The binder, an antibody Fv, covered a surface of strands, loops and helices on a coil-containing protein from an unclassified Zobellviridae virus. That surface mixed exposed backbone and hydrophobic side chains with acidic and basic groups.

Target: MATSKITMAHAQGISGYDANGVRFGVFHGQIVDLKKTPSGCNIILETGEKISMDMCFNRLGKILKDTRGQ

Starting design: VH: EVQLVQSGGDLVQPGGSLRLSCAVSGFTFSSYSMTWVRQAPGRGLEWVSLITTASVTYYADSVKGRFTISRDNSKNTLYLQMNSLRVEDTAVYYCARRLRLFSSEGNGGYWGQGTLVTVSS VL: DIQMTQSPSALSASVGDRVTITCQASQDILTFLNWYQQKPGKAPKLLIYDASKLQTGVPSRFSGGGSGTDFTFTISSLQPEDIATYYCHQGVSAPETFGQGTKVELK

This is the structural model for those sequences.
């Protein structure tokens, strides 16, 4: 059951809650890798920081591309 | 004008070491992740390594533990330290500015001219 | 890791021909796919990014399409200067990976 969610999406980035319910915010430019996992997806940042999402890769990737375009 | 000027290629014996350099101008070097990509003679392109703007590093499995990517932002220079070289490391090595995942425009496709590393007895 | 499978590995075509190259990813990569052209002795040149977007300065006879796992690259009317090897590439997930390449030759 997915517990992560995106609560705000805008041209510069997204924010929401990760798979552990921890609040996060990232700019599109901070993302170095988007890694598929068995339970969802990890967002990997320029700092090496990892945001674990139980949202599927395709859904998260589409949100990120669509909000960058908007 | 963007330029990535490479140096350091040579002929070395197996087990040897070599450091490649990539001098960058024409963009704010510290703001971009950088990559190394290699191409063995007559073969396709192979990604080697990535270094982020925060100097976090990633490597292809074939070079992990032997190669070290680094950057010196004060000198606008990217490096690849290659240790324990093997014959299969023989290739032209390219430095490149990494394509951004979420850029609203093209990344320009900025690559160095390539430098040949030959590993043979 | 994401594997990129390109086909054909080589083709011969005449000036003016339509050339189509395909690339298949081992997992869904949305539109995170790029196409490079490489001529002998030269660094690769980015032609297409984000599956279908033409890089600045690239002639309009080049185009790309697809999403998910299946992608195509098309030269609408082959010119002599288009003789090169073409590579698809994904940079969405490390290790970044390239297709095997497609050599395009004049018939």
């Amino acid at each position: 059951m997915a517990t992560s969610k995106i609560t705000m999406a805008h041209a510069q980035g997204i924010s929401g809650y990760d798979a552990n319910g921890v609040r996060f915010g990232v700019f599109h430019g901070q993302i170095v890798d988007l890694k598929k996992t068995p339970s969802g997806c990890n967002i990997i940042l320029e700092t090496g920081e990892k945001i674990s999402m139980d949202m599927c890769f395709n859904r998260l990737g589409k949100i990120l591309k669509d909000t960058r375009g908007q | 004008e963007v330029q990535l000027v490479q140096s350091g290629g040579d002929l070395v014996q197996p087990g040897g070491s070599l450091r490649l350099s990539c001098a960058v101008s024409g963009f704010t070097f510290s703001s971009y992740s950088m990559t190394w990509v290699r191409q063995a003679p007559g073969r396709g392109l192979e990604w080697v390594s990535l270094i982020t703007t925060a100097s976090v590093t990633y490597y292809a499995d074939s070079v992990k533990g032997r190669f070290t990517i680094s950057r010196d932002n004060s000198k606008n220079t990217l490096y690849l330290q290659m240790n324990s070289l093997r014959v299969e490391d023989t290739a032209v090595y390219y430095c490149a500015r990494r394509l951004r995942l979420f850029s609203s425009e093209g990344n320009g496709g900025y690559w160095g001219q390539g430098t040949l590393v030959t590993v043979s007895s | 890791d994401i594997q990129m499978t390109q086909s054909p590995s080589a083709l011969s075509a005449s000036v003016g021909d339509r050339v189509t190259i395909t690339c298949q990813a081992s997992q869904d990569i949305l539109t995170f796919l790029n196409w490079y052209q490489q001529k002998p002795g030269k660094a690769p040149k980015l032609l297409i990014y984000d599956a279908s977007k033409l890089q600045t300065g690239v002639p309009s006879r080049f185009s790309g399409g697809g999403s998910g796992t299946d992608f195509t690259f098309t030269i609408s009317s082959l010119q002599p200067e288009d003789i090169a090897t073409y590579y698809c590439h994904q940079g969405v997930s490390a290790p970044e990976t390239f297709g095997q390449g497609t050599k395009v030759e004049l018939k």

All structures and binding outcomes here were computed, not measured. Numbering is sequential along each chain, rather than by an antibody scheme. Binder residues are marked heavy or light, and all others are the target's.

At the start, heavy CDR-H2 met the loop around Glu46, CDR-H3 and light CDR-L3 met the Val32–Lys35 strand, and CDR-H3, CDR-L1 and CDR-L2 shared the helical surface around Lys65. Each candidate was compared with the parent, the best design up to that point.

## Candidate 1

Heavy T53K replaced a CDR-H2 threonine that hydrogen-bonded to Glu46 through both backbone and side chain. The candidate was predicted to bind worse, and its placement was uncertain. Although lysine complements glutamate in charge, it was probably too long to reproduce these close bonds.

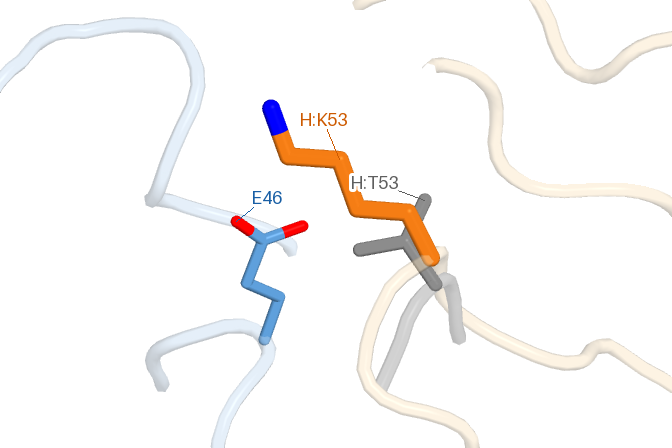
Heavy T53K beside Glu46, with the old side chain gray, the new one orange and target residues blue. In every panel, a dashed line is a polar contact in that particular model; the text follows the consensus of the predictions, so the two can differ.

## Candidate 2

Heavy R98D changed an arginine that packed against Val32 and hydrogen-bonded to its backbone, while light S93N changed a serine grazing Asp33–Lys35. Predicted binding was worse, with no reliable pose. Aspartate cannot donate arginine's hydrogen bond, a plausible cause, though neither mutation was tested alone.

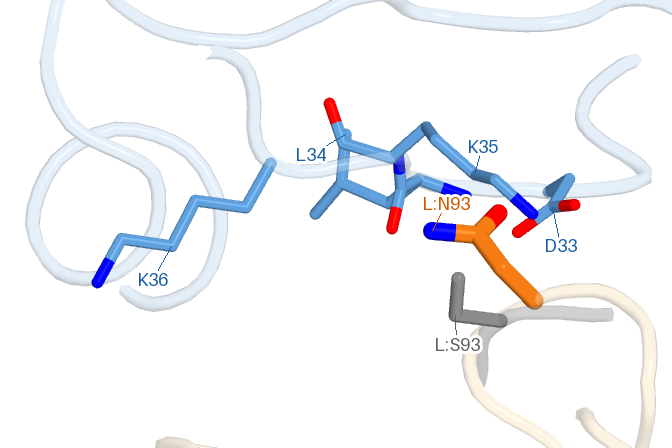
Light S93N laid onto the parent's pose near Asp33–Lys36.

## Candidate 3

Heavy Y58A, heavy F102L and light D50N came together. Heavy Tyr58 had only marginal contacts, heavy Phe102 lay against His28, Ile31, Leu64, Lys65 and Arg68, and light Asp50 formed a salt bridge with Lys65. The combination was predicted to bind worse and could not be placed confidently. Losing the aromatic packing, the charge pair or both may have been responsible.

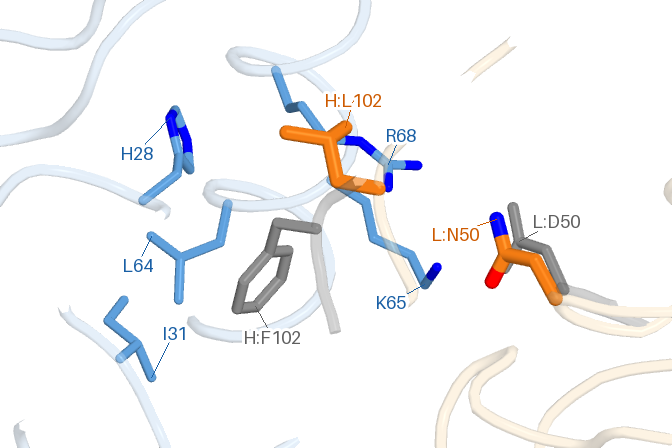
Heavy F102L and light D50N laid onto the parent's pose near His28, Ile31, Leu64, Lys65 and Arg68.

## Candidate 4

Light A94N and P95Y altered CDR-L3, where the alanine's backbone hydrogen-bonded to Asp33 and Lys35 and the proline skimmed Lys35. The pair was predicted to bind worse. No dependable pose emerged, but the larger side chains may have disturbed the loop's fit against the strand.

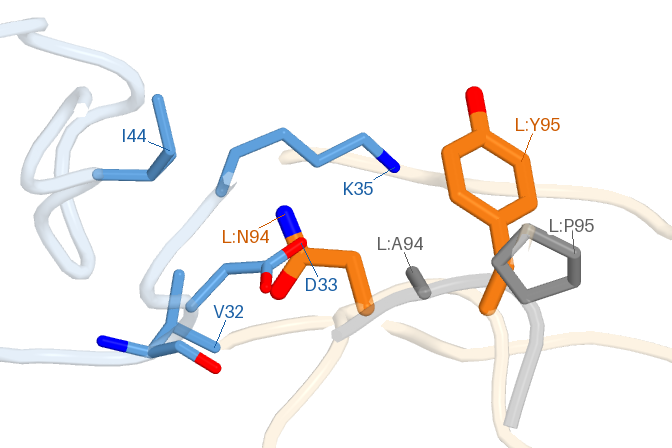
Light A94N and P95Y laid onto the parent's pose near Val32, Asp33, Lys35 and Ile44.

## Candidate 5

Heavy T53V removed the hydroxyl bonded to Glu46, light K53E changed a lysine without steady target contact, and light S93V replaced the serine near Asp33–Lys35. Binding was predicted to be worse, and the pose was unresolved. Valine keeps threonine's shape without its hydroxyl, so that loss was one possible cause.

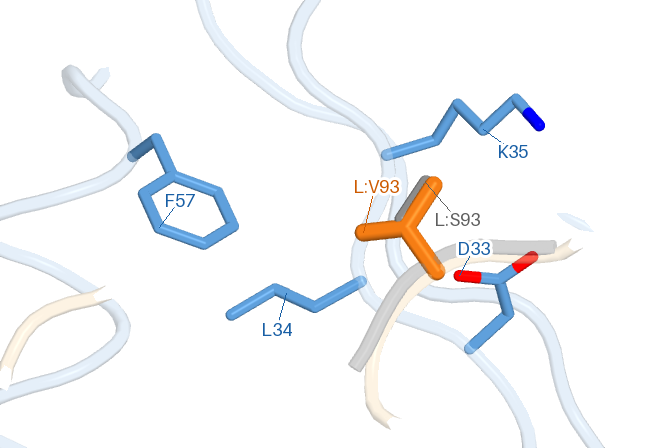
Light S93V laid onto the parent's pose near Asp33–Lys35 and Phe57.

## Candidate 6

Heavy S103A was combined with light V92L and S93H. The serines had brushed Arg68 and Asp33–Lys35, respectively, while the valine packed on Phe57 and shared a backbone hydrogen bond with Leu34. This candidate was predicted to bind better and became the parent.

Light His93 hydrogen-bonded to Asp33 and packed against Asp33 and Lys35, whereas light Leu92 and heavy Ala103 made only glancing contacts. The histidine offered the likeliest explanation, although its effect was not isolated.

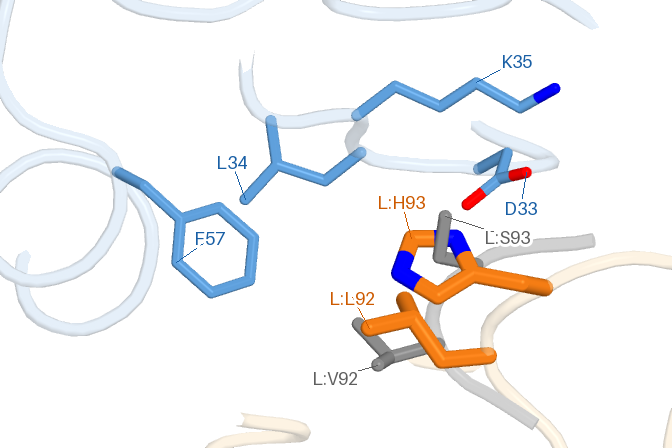
Light S93H and V92L beside Asp33–Lys35 and Phe57.

## Candidate 7

Heavy S104L replaced a CDR-H3 serine with no steady target contact. Predicted binding was essentially unchanged, and the parent was kept. The leucine reached Gly69, near the target's C-terminus, where there was probably little surface to bury.

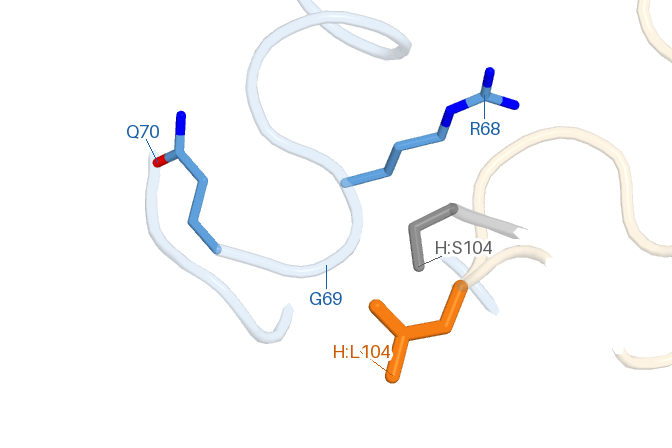
Heavy S104L near Arg68, Gly69 and Gln70.

## Candidate 8

Heavy L50F enlarged a leucine that grazed Val32, and heavy T52S trimmed a threonine that packed on Glu46 and bonded to its backbone. Together they were predicted to bind worse. The serine kept both interactions, while the phenylalanine made no lasting target contact. These small differences did not clearly explain the decline.

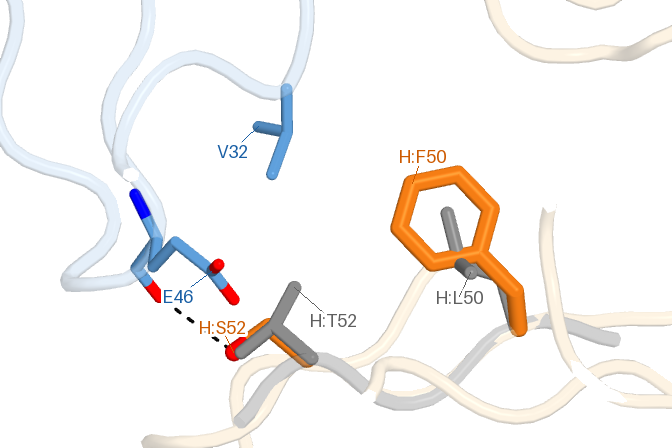
Heavy T52S and L50F near Val32 and Glu46.

## Candidate 9

Light P95I replaced a CDR-L3 proline that had no steady target contact in this parent. The candidate was predicted to bind far better and was carried forward.

The isoleucine also stayed clear of the target, but light Ala94 regained its backbone bond to Asp33 and heavy Arg98 its packing on Val32, both lost in candidate 6. The effect was probably indirect, with the loop settling better against the strand.

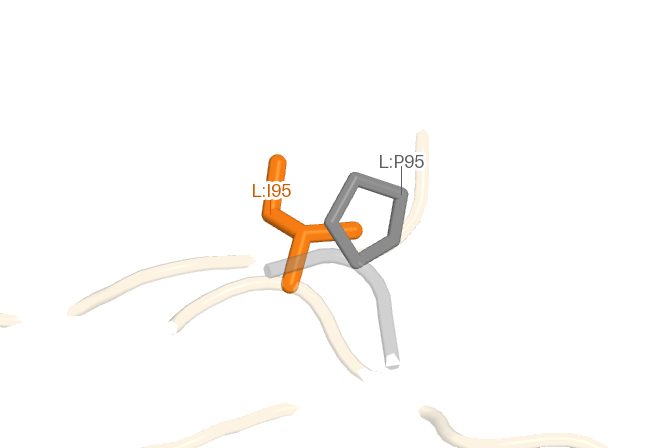
Light P95I, with no target residue close enough to be drawn.

## Candidate 10

Heavy A54G removed a methyl group resting on Thr47, and light H93S reverted the histidine that engaged Asp33 and Lys35. Worse binding was predicted. Both smaller residues made only faint contact, and heavy Ser33 and the heavy Thr53 backbone lost bonds to Glu46. Either mutation could have loosened the interface.

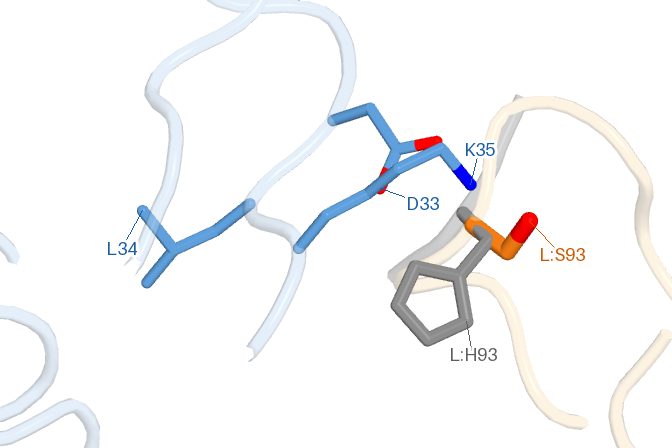
Light H93S beside Asp33–Lys35.

## Candidate 11

Heavy A103P changed an alanine at the edge of His28 and Arg68, and light L30F changed a CDR-L1 leucine packed on Phe57 and Asn58. The candidate was predicted to bind about as well as the parent, which stayed. The phenylalanine extended to Gly61, Lys62 and Lys65, but heavy Leu101 and light Asp50 lost polar contacts with Arg68. Gains and losses may have cancelled.

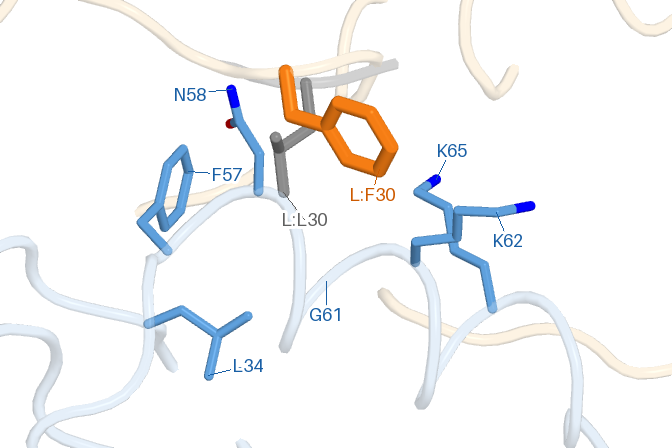
Light L30F near Leu34, Phe57, Asn58, Gly61, Lys62 and Lys65.

## Candidate 12

Heavy S104P replaced a serine skimming Arg68 and Gly69, and light A94V enlarged the alanine whose backbone bonded to Asp33. The pair was predicted to bind better and became the parent.

The valine kept that bond and added packing on Val32 and Asp33, while the proline only brushed Arg68. Added burial or a stiffer CDR-H3 may have helped, even though heavy Ser33 and the heavy Thr53 backbone lost their bonds to Glu46.

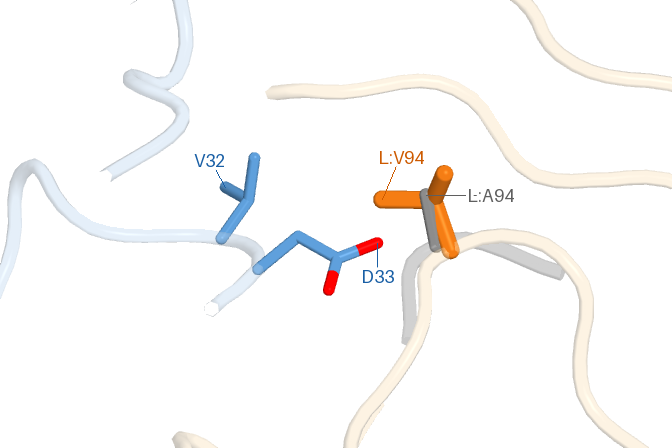
Light A94V against Val32 and Asp33.

## Candidate 13

Heavy A54H changed an alanine packed on Glu46 and Thr47, and light H93D changed the histidine bonded to Asp33. This combination was predicted to bind worse. Heavy His54 kept the packing, and nearby bonds to Glu46 returned. Light Asp93 formed a salt bridge with Lys35 but sat close to Asp33, so repulsion may have outweighed those gains.

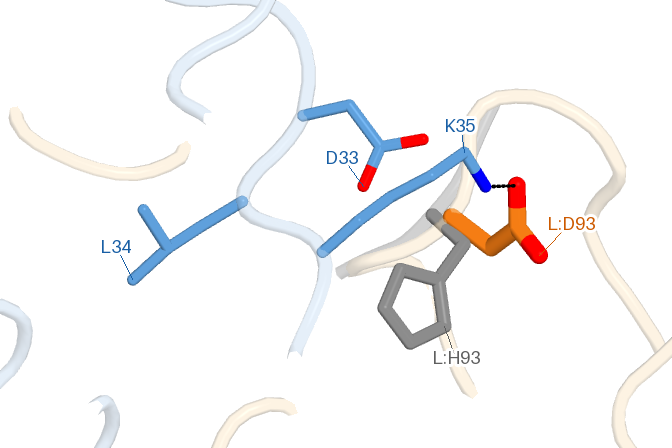
Light H93D beside Asp33–Lys35.

## Candidate 14

Light H93W alone replaced the histidine lying against Asp33 and Lys35. Predicted binding was far worse, and no trustworthy pose was obtained. The larger, less polar indole probably could not reproduce histidine's fit and hydrogen bond.

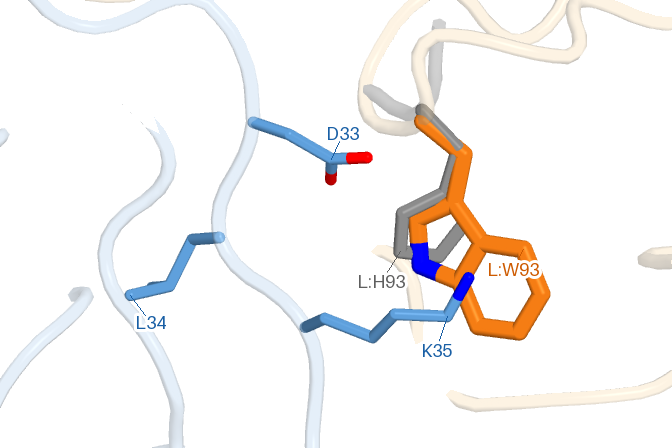
Light H93W near Asp33–Lys35.

## Candidate 15

Light D28N neutralized a CDR-L1 aspartate that packed on Phe57 and hydrogen-bonded to Asn58. Little change in binding was predicted, and the parent was retained. Asparagine preserved both contacts, suggesting that the charge was dispensable.

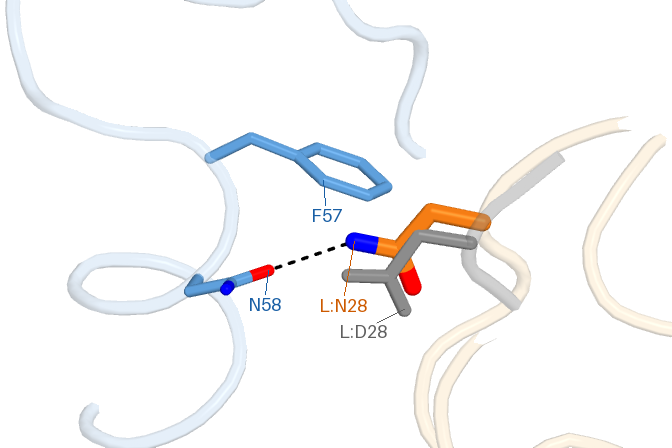
Light D28N beside Phe57 and Asn58.

## Candidate 16

Heavy T53R, heavy F102G and light L92F changed, respectively, the threonine bonded to Glu46, the ring packed on His28, Ile31, Leu64 and Lys65, and the leucine on Phe57. The candidate was predicted to bind far worse and had no settled placement. Glycine presumably left the hydrophobic patch unfilled, though either bulkier replacement could also have interfered.

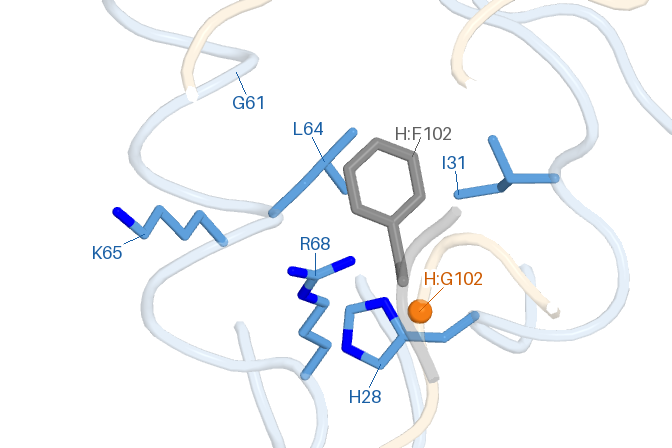
Heavy F102G near His28, Ile31, Leu64 and Lys65.

## Candidate 17

Heavy R98K and F102Y were conservative changes to the arginine bonded to the Val32 backbone and the phenylalanine in the Ile31–Leu64 patch. They were predicted to bind far worse. The lysine lost the hydrogen bond. The tyrosine bonded to the Ala11 backbone and packed on His28 and Arg68, but left Ile31, Leu64 and Lys65. Its hydroxyl may have drawn the ring away, though the two effects could not be separated.

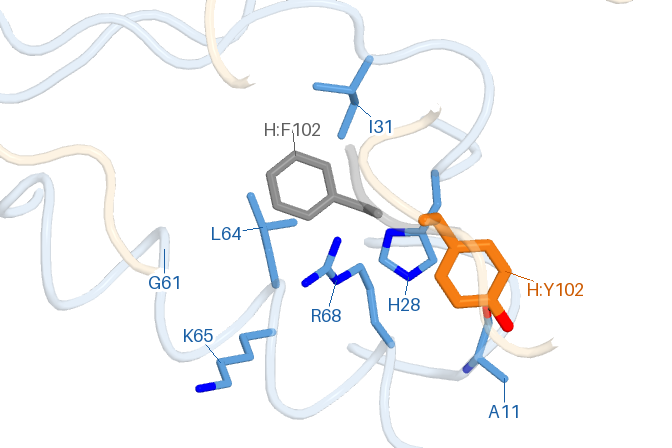
Heavy F102Y near Ala11, His28, Ile31, Leu64, Lys65 and Arg68.

## Candidate 18

Light L92N and H93L replaced the leucine on Phe57 and the histidine on Asp33 and Lys35. Far worse binding was predicted, without a reliable pose. The pair probably mismatched both sites, offering an amide to an aromatic ring and a hydrocarbon to charged residues.

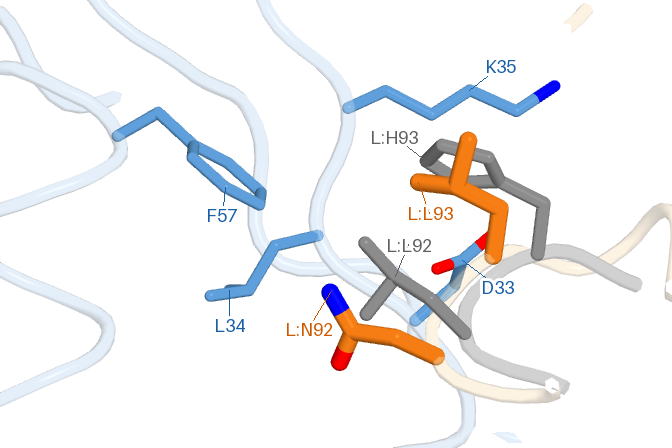
Light H93L and L92N near Asp33–Lys35 and Phe57.

## The best design and the target's preferences

Candidate 12 was the best overall, with a confidently modelled interface, and was predicted to bind far better than the start. It carried heavy S103A and S104P and light V92L, S93H, P95I and A94V.

Final design: VH: EVQLVQSGGDLVQPGGSLRLSCAVSGFTFSSYSMTWVRQAPGRGLEWVSLITTASVTYYADSVKGRFTISRDNSKNTLYLQMNSLRVEDTAVYYCARRLRLFAPEGNGGYWGQGTLVTVSS VL: DIQMTQSPSALSASVGDRVTITCQASQDILTFLNWYQQKPGKAPKLLIYDASKLQTGVPSRFSGGGSGTDFTFTISSLQPEDIATYYCHQGLHVIETFGQGTKVELK

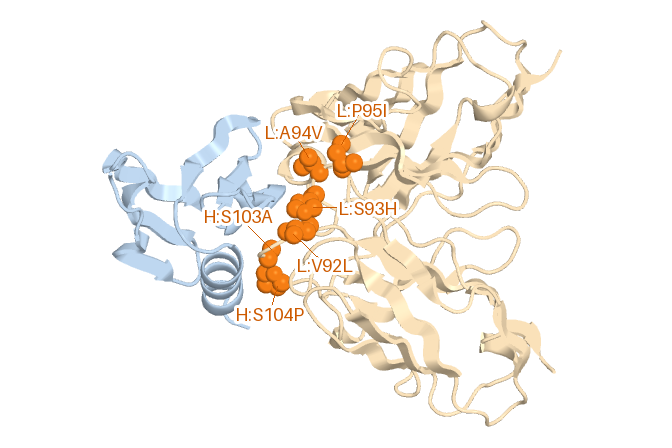
The final complex, with the target pale blue, the binder pale orange and side chains that differ from the start as orange spheres.

Along the Val32–Lys35 strand, the predictions favored histidine at light 93 to bond with Asp33, flanked by aliphatic residues at light 92 and 94, and arginine at heavy 98 to reach the Val32 backbone. Isoleucine in place of light Pro95 gave the only isolated gain, without steady target contact of its own.

Elsewhere, they favored phenylalanine at heavy 102 against Ile31 and Leu64, threonines at heavy 52 and 53 for Glu46, and aspartate at light 50 opposite Lys65, although much of this evidence came from combined mutations. Light 28 accepted either aspartate or asparagine beside Asn58.

The predictions argued against long basic residues at heavy 53, tryptophan or an acid at light 93, and even conservative replacement of the heavy Arg98 and Phe102 pair. Extra bulk at light 30 or heavy 104 added contacts without a predicted benefit.